# A helical minibinder against a Brevundimonas Tat pathway signal protein

An arginine projects from a loop of the target, a Tat pathway signal protein from Brevundimonas, and meets aspartates on the starting minibinder. All structures and binding outcomes described here come from computation, and none is measured.

Target sequence: MLARRLFTAALIAASLGATLGATGLASAAAPEGQSRDGQNRRVRVHNQTGVVLQKLQAADVRTGEFSGDLLGGSPVATGSSTPVTIDDGQGGCLYDLRAELAGGQTLVRENINVCRIADYYLTR

Starting binder: SEEERRIDILIAQLLKLFHVFIQLYNEKGKYMSDTDPLEKEVQRIHEEIQKLINESDGMTAKQFKKEKDKLAAEILRKMAEL

Structure prediction before any mutation:
Amino acid sequence: MLARRLFTAALIAASLGATLGATGLASAAAPEGQSRDGQNRRVRVHNQTGVVLQKLQAADVRTGEFSGDLLGGSPVATGSSTPVTIDDGQGGCLYDLRAELAGGQTLVRENINVCRIADYYLTR
Amino acid sequence: SEEERRIDILIAQLLKLFHVFIQLYNEKGKYMSDTDPLEKEVQRIHEEIQKLINESDGMTAKQFKKEKDKLAAEILRKMAEL
């Protein structure tokens, strides 16, 4: 019983996981899932409106062309957040956000620099 | 760059402070009969934050921190008024 556990645990866990993990782990540099221009356009949108966020769209301020629903049809409860990628592929950083709220209200928030923020707090 | 990283840290700090302000505003709003002046003030501060972020490309981290600290002080004063 003890010899069988030492055989399997010692050969598998000690030889690969511990040695490679100790030498291969550098927490200072992580791969970035960035846009082609090196900008990070992944933003966590926090719904702080008091009602359900039904739909979120973004338009580059240069074109005014709104995206499809960045929530992918998954509403966000008030007090909750979701990551979105705000990127039309045209290299812009300034976007207008259009949010549709439960109860029928639409909010527009202009000139949001999605390349410089990791979090956006949507309020009424 | 290192300047951009320093500014990104300062942006994150300012946005966290704004989040605390929003939490206090939402709690205060439960007990107010008229929230229109406060909603306008929250929106004005939000627009000032976004304007500062949008202007950051033309700043050193030292310059940005000076402007961020002014705005943070205003937010703290408004929080104290709630």

This arginine, target R116, forms salt bridges with binder D8 and D57. Binder helix 1 also lies against target I117, Y121, Q48 and T123, while helix 2 reaches target I112 and Y120. Each variant is made from, and compared with, the baseline, meaning the best design so far.

## The connecting loop and its neighbours

Y31I/T35D is predicted to impair binding. Neither binder loop position holds a lasting contact before or after the swaps, and binder H46 gains a hydrogen bond to the target Y121 backbone. The contacts do not explain the loss.

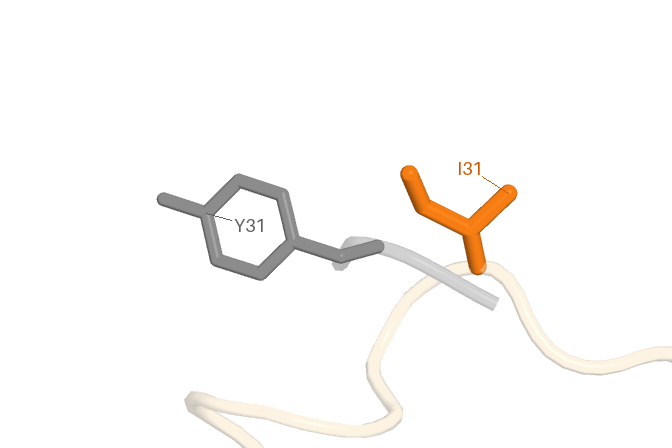
Y31I, with the old side chain (gray) overlaid on the new (orange); target residues, blue in close-ups, are too distant to appear. Throughout, dashed lines are the polar contacts of just the one model drawn; the text counts only contacts that most of the models share.

Y25R/D34E gives a large predicted gain and becomes the baseline. Neither original residue engages the target steadily. Now R25, on helix 1, hydrogen-bonds to the target Q48 backbone, and loop residue E34 to target Q105. Binder Q43 and H46 also gain hydrogen bonds to target T123 and the Y121 backbone, respectively. Long, flexible polar side chains may supply the necessary reach, although neither swap is tested alone.

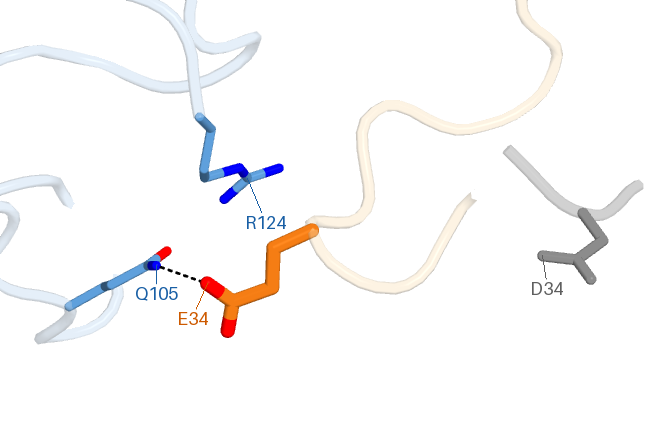
D34E near target Q105 and R124, with the old binder overlaid on the new pose.

## The target's arginine loop and last strand

E4S/H46N is predicted to improve binding, and both swaps are carried forward. On helix 1, E4 only grazes target R116, whereas S4 hydrogen-bonds to it through the binder backbone. On helix 2, N46 gives up the histidine's packing against target Y120 and Y121, keeps the bond to the Y121 backbone and adds one to target T123. A compact amide, able to donate and accept hydrogen bonds, plausibly suits this spot.

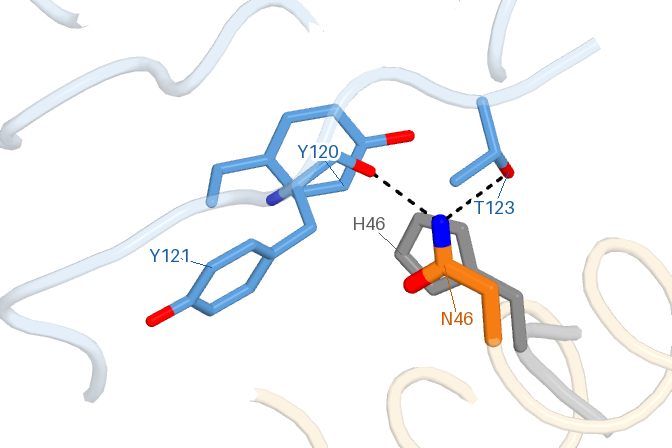
H46N beside target Y120, Y121 and T123.

With D8N/F18G, predicted binding is sharply reduced. The salt bridge from D8 to target R116 becomes a hydrogen bond, and the F18 ring no longer covers target Y121. Binder S4, R25 and N46 lose hydrogen bonds, despite new packing by I22 and Y31. Lost charge, lost surface and glycine's tendency to loosen helices could all contribute.

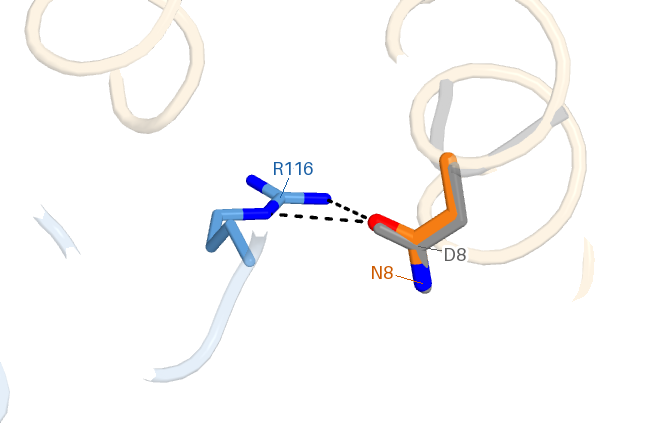
D8N next to target R116.

## The facing surfaces of the helices

I22Y/V42R brings a large predicted loss. Y22 on helix 1 rests against target Q48 as the isoleucine does, but R42 on helix 2 exchanges valine's packing on target T123 for glancing contact with Q48 and T123. Binder R25 and N26 lose their hydrogen bonds to target Q48, suggesting that added bulk disturbs this polar patch.

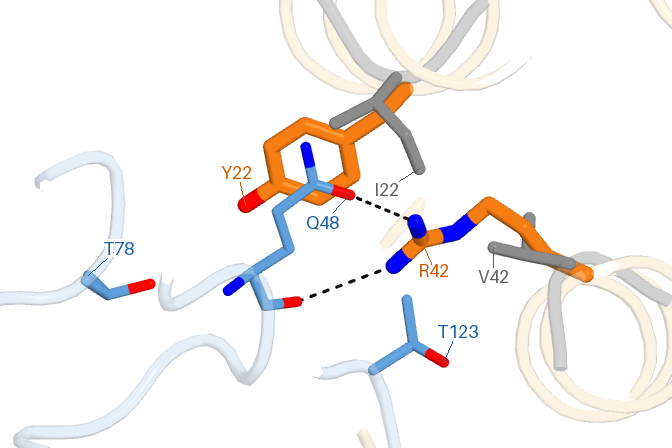
I22Y/V42R with target Q48, T78 and T123.

F18Q/I53Q is predicted to impair binding severely. In the baseline, F18 lies against target Y121, and I53 on helix 2 against target I117. The variant cannot be placed reliably on the target, perhaps because polar amides substitute poorly for these hydrophobic side chains.

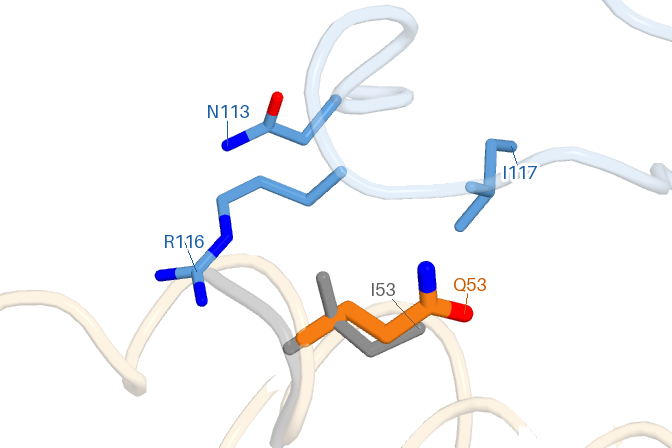
I53Q laid onto the baseline pose, near target N113, R116 and I117.

Predicted binding is also greatly reduced by D8E/N46L. E8 keeps the charge but not the salt bridge, only brushing target R116. L46 leans on target Y121, yet its side chain cannot reproduce the asparagine's hydrogen bonds, and binder Q50 loses its packing against target Y120. Both acid length and amide chemistry may matter.

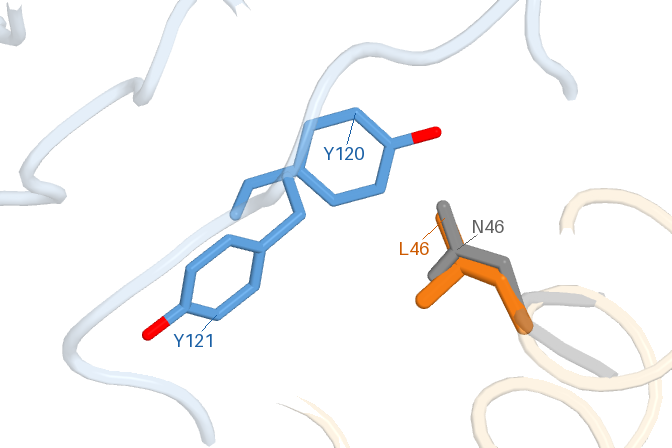
N46L beside target Y120 and Y121, with the old binder overlaid on the new pose.

Q50M/I53T produces a large predicted loss. These helix 2 positions ordinarily cover target I112 and Y120 (Q50) and target I117 (I53). No dependable bound arrangement emerges, so any role for the missing amide or the smaller, more polar threonine is conjecture.

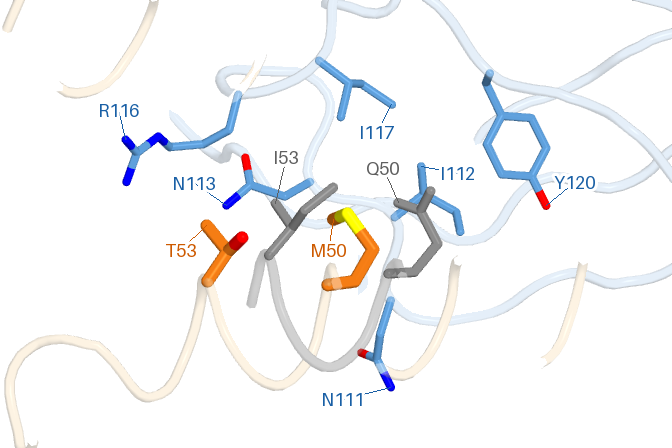
Q50M/I53T laid onto the baseline pose, facing target I112, I117 and Y120.

For N46M/N54S, predicted binding is much reduced. Baseline N46 hydrogen-bonds to target T123 and the Y121 backbone, and N54, further along helix 2, to the target N111 backbone. The variant's placement is uncertain, but methionine lacks the amide and serine may be too short.

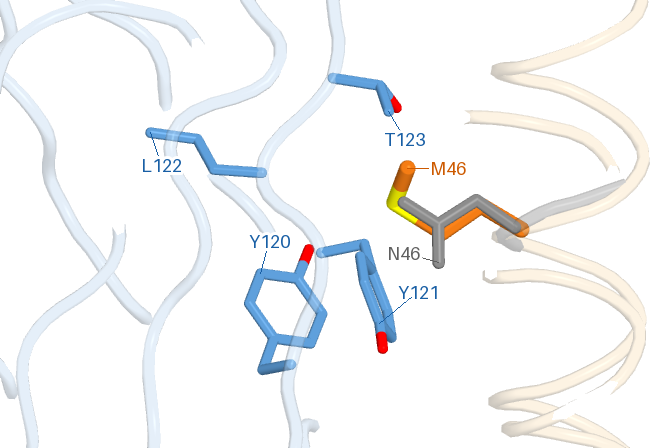
N46M laid onto the baseline pose, alongside target Y120, Y121, L122 and T123.

## The edges of the interface

I7Y/V42S leaves predicted binding essentially unchanged, and the baseline stays. Position 7 on helix 1 skims target R116 with either side chain, while S42 retains little of valine's contact with target T123. The binder shifts: F18 gains packing on target T123, and binder S4, R25 and E34 lose contacts with target R116, Q48 and R124, respectively. These changes may offset one another.

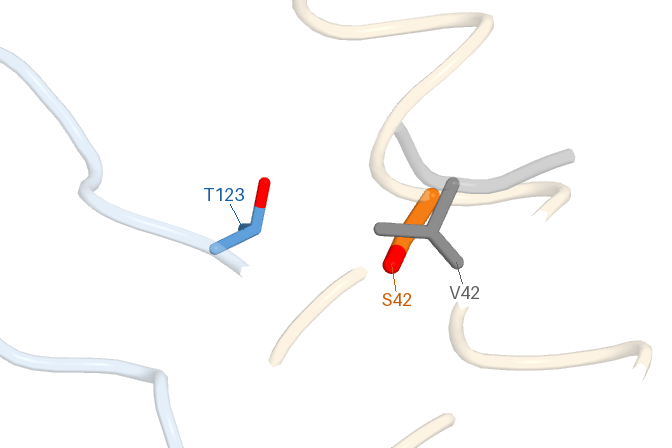
V42S near target T123, with the old binder overlaid on the new pose.

R25H/Q43S is predicted to impair binding. H25 loses the arginine's hydrogen bond to target Q48. On helix 2, S43 still bonds to target T123 but no longer lies against R124. Binder V42 also loses packing, while I7 and I22 gain some. Shorter side chains seem to span this edge less well.

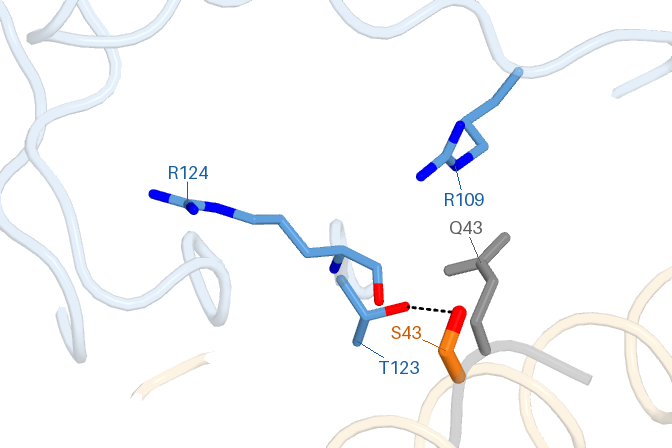
Q43S among target R109, T123 and R124.

With I7V/Q43T, predicted binding is about the same, and neither swap is kept. V7 remains marginal to target R116. T43 preserves the hydrogen bond to target T123 and trades packing on R124 for a bond to its backbone, so a short polar residue appears tolerable here.

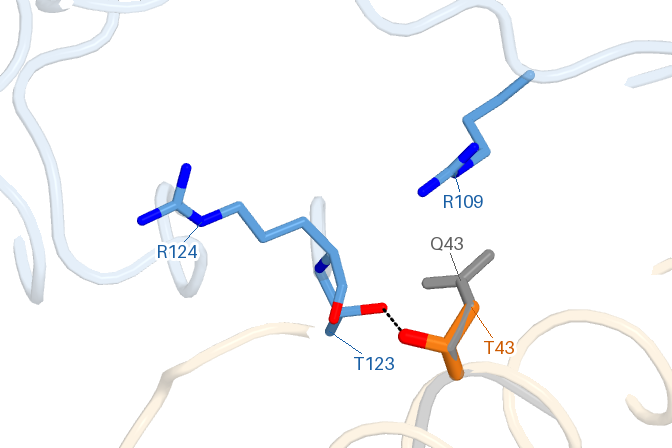
Q43T near target R109, T123 and R124, with the old binder overlaid on the new pose.

## The target's last strand and flanking loops

L15Q/E39W yields a predicted gain and becomes the baseline. On helix 1, leucine's contact with target I117 gives way to a glutamine that hydrogen-bonds to the target D119 backbone and rests on Y121. On helix 2, where E39 has no stable partner, W39 covers target T49 and G50. A broad ring plausibly fits where glycine leaves the backbone exposed, though the credit cannot be divided between the swaps.

Elsewhere, binder E34 exchanges its bond to target Q105 for a salt bridge with R124, binder Q43 bonds to the target R124 backbone, and binder I22 meets target Y121. Binder I11 loses its packing on target R116, and binder R25 its bond to the target Q48 side chain.

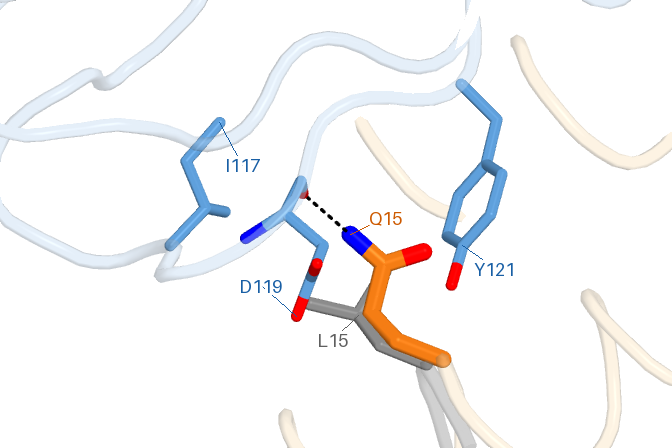
L15Q beside target I117, D119 and Y121.

Q15R/N54W is predicted to impair binding strongly. Both swaps remove amides that bond to the target backbone, at D119 and N111, respectively. The larger replacements may not fit, but the modelled complex is too uncertain to show this.

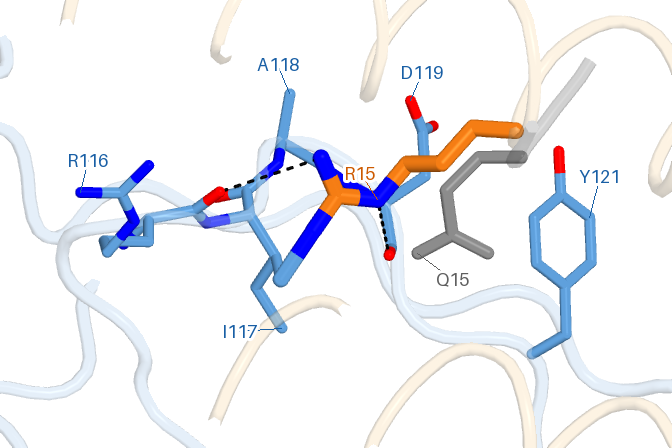
Q15R with target R116, I117, D119 and Y121.

A predicted loss follows from R25V/E34D. V25 lacks the arginine's bond to the target Q48 backbone, and D34 lacks the glutamate's salt bridge and packing with target R124. Binder W39 and Q43 also lose contacts, although V42 and I53 gain packing. Reach again seems relevant, since D34 keeps its charge yet finds no steady partner.

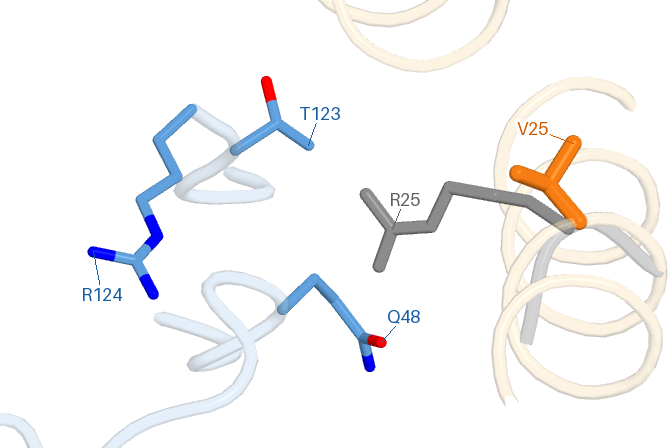
R25V with target Q48, T123 and R124.

## The arginine loop and its hydrophobic patch

D8E/Q50F carries a large predicted loss. F50 keeps the contacts with target I112 and Y120 and adds I117, but E8 again fails to form the salt bridge with target R116. Binder S4 loses its hydrogen bond and Q15 its packing, while R25 and N54 gain hydrogen bonds. The extra packing apparently cannot make up for the lost bridge, or the ring itself is unfavorable.

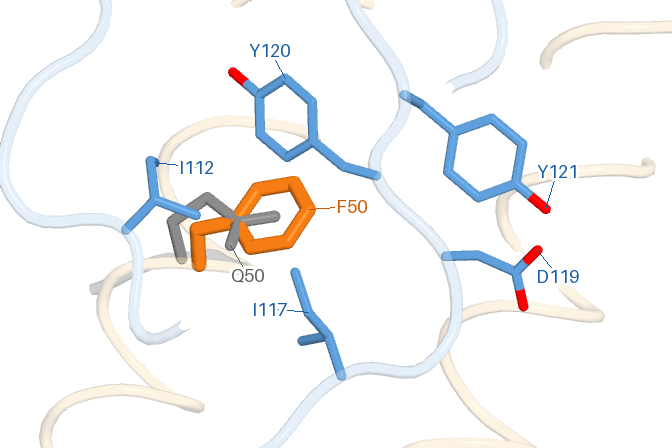
Q50F facing target I112, I117 and Y120.

Predicted binding is reduced with D8L/Q50N. L8 lies against target R116 without pairing with its charge, and the shorter N50 leaves target I112 and scarcely reaches Y120. Binder S4 loses its hydrogen bond, while new contacts from binder I11, R25 and Q43 may cushion the loss.

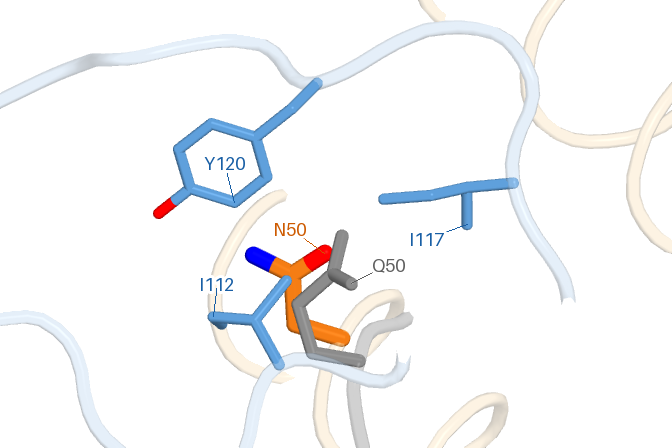
Q50N near target I112, I117 and Y120.

Q50Y/I53K is predicted to impair binding greatly. A bulky ring replaces the glutamine lying on target I112 and Y120, and a charged side chain replaces the isoleucine on target I117. No trustworthy pose results. Crowding, or lysine's proximity to the positive target R116, could be responsible.

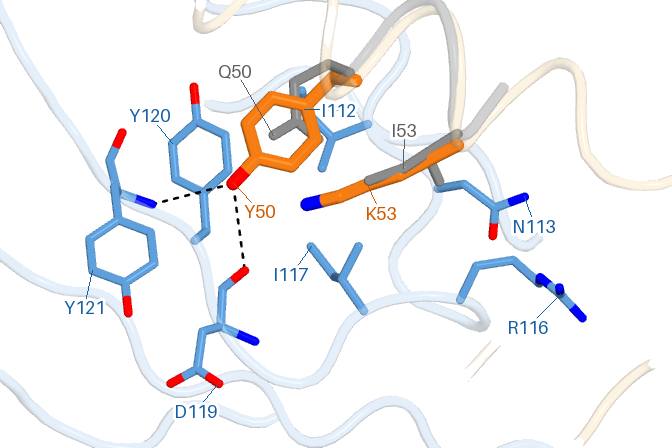
Q50Y/I53K laid onto the baseline pose, near target I112, R116, I117 and Y120.

## What the target wants from a binder

The best design carries E4S/L15Q/Y25R/D34E/E39W/H46N, a large predicted gain over the start.

Final binder: SEESRRIDILIAQLQKLFHVFIQLRNEKGKYMSETDPLWKEVQRINEEIQKLINESDGMTAKQFKKEKDKLAAEILRKMAEL

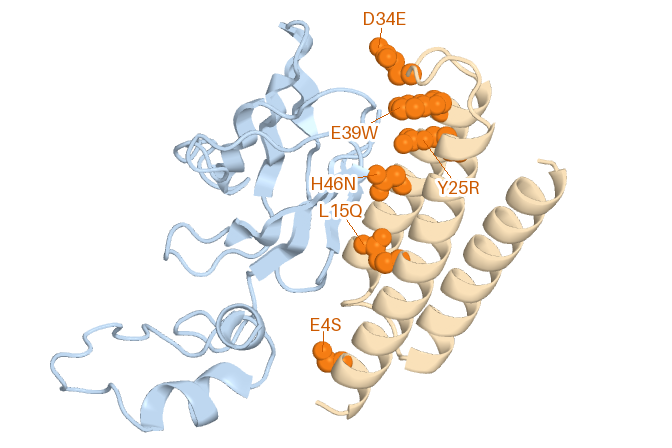
The final complex, with the target pale blue, the binder pale orange and side chains that differ from the start as orange spheres.

The predictions favor aspartates at binder positions 8 and 57 around target R116, supported by binder S56 and the S4 backbone. They favor amides at positions 15, 46 and 54, which bond to the target backbone at D119, Y121 and N111. Packing comes from binder F18, H19 and I22 on target Y121, binder Q50 on target I112 and Y120, and binder I53 on target I117. At the edge, the preferred binder has long charged residues at 25 and 34 for target Q48 and R124, a broad aromatic at 39, and a polar residue at 43 for target T123.

The predictions disfavor variants that replace D8, even with glutamate, or that replace Q50, make position 46 hydrophobic, make 18 or 53 polar, or shorten 25 and 34. Because the swaps come in pairs, each single-position preference remains an inference.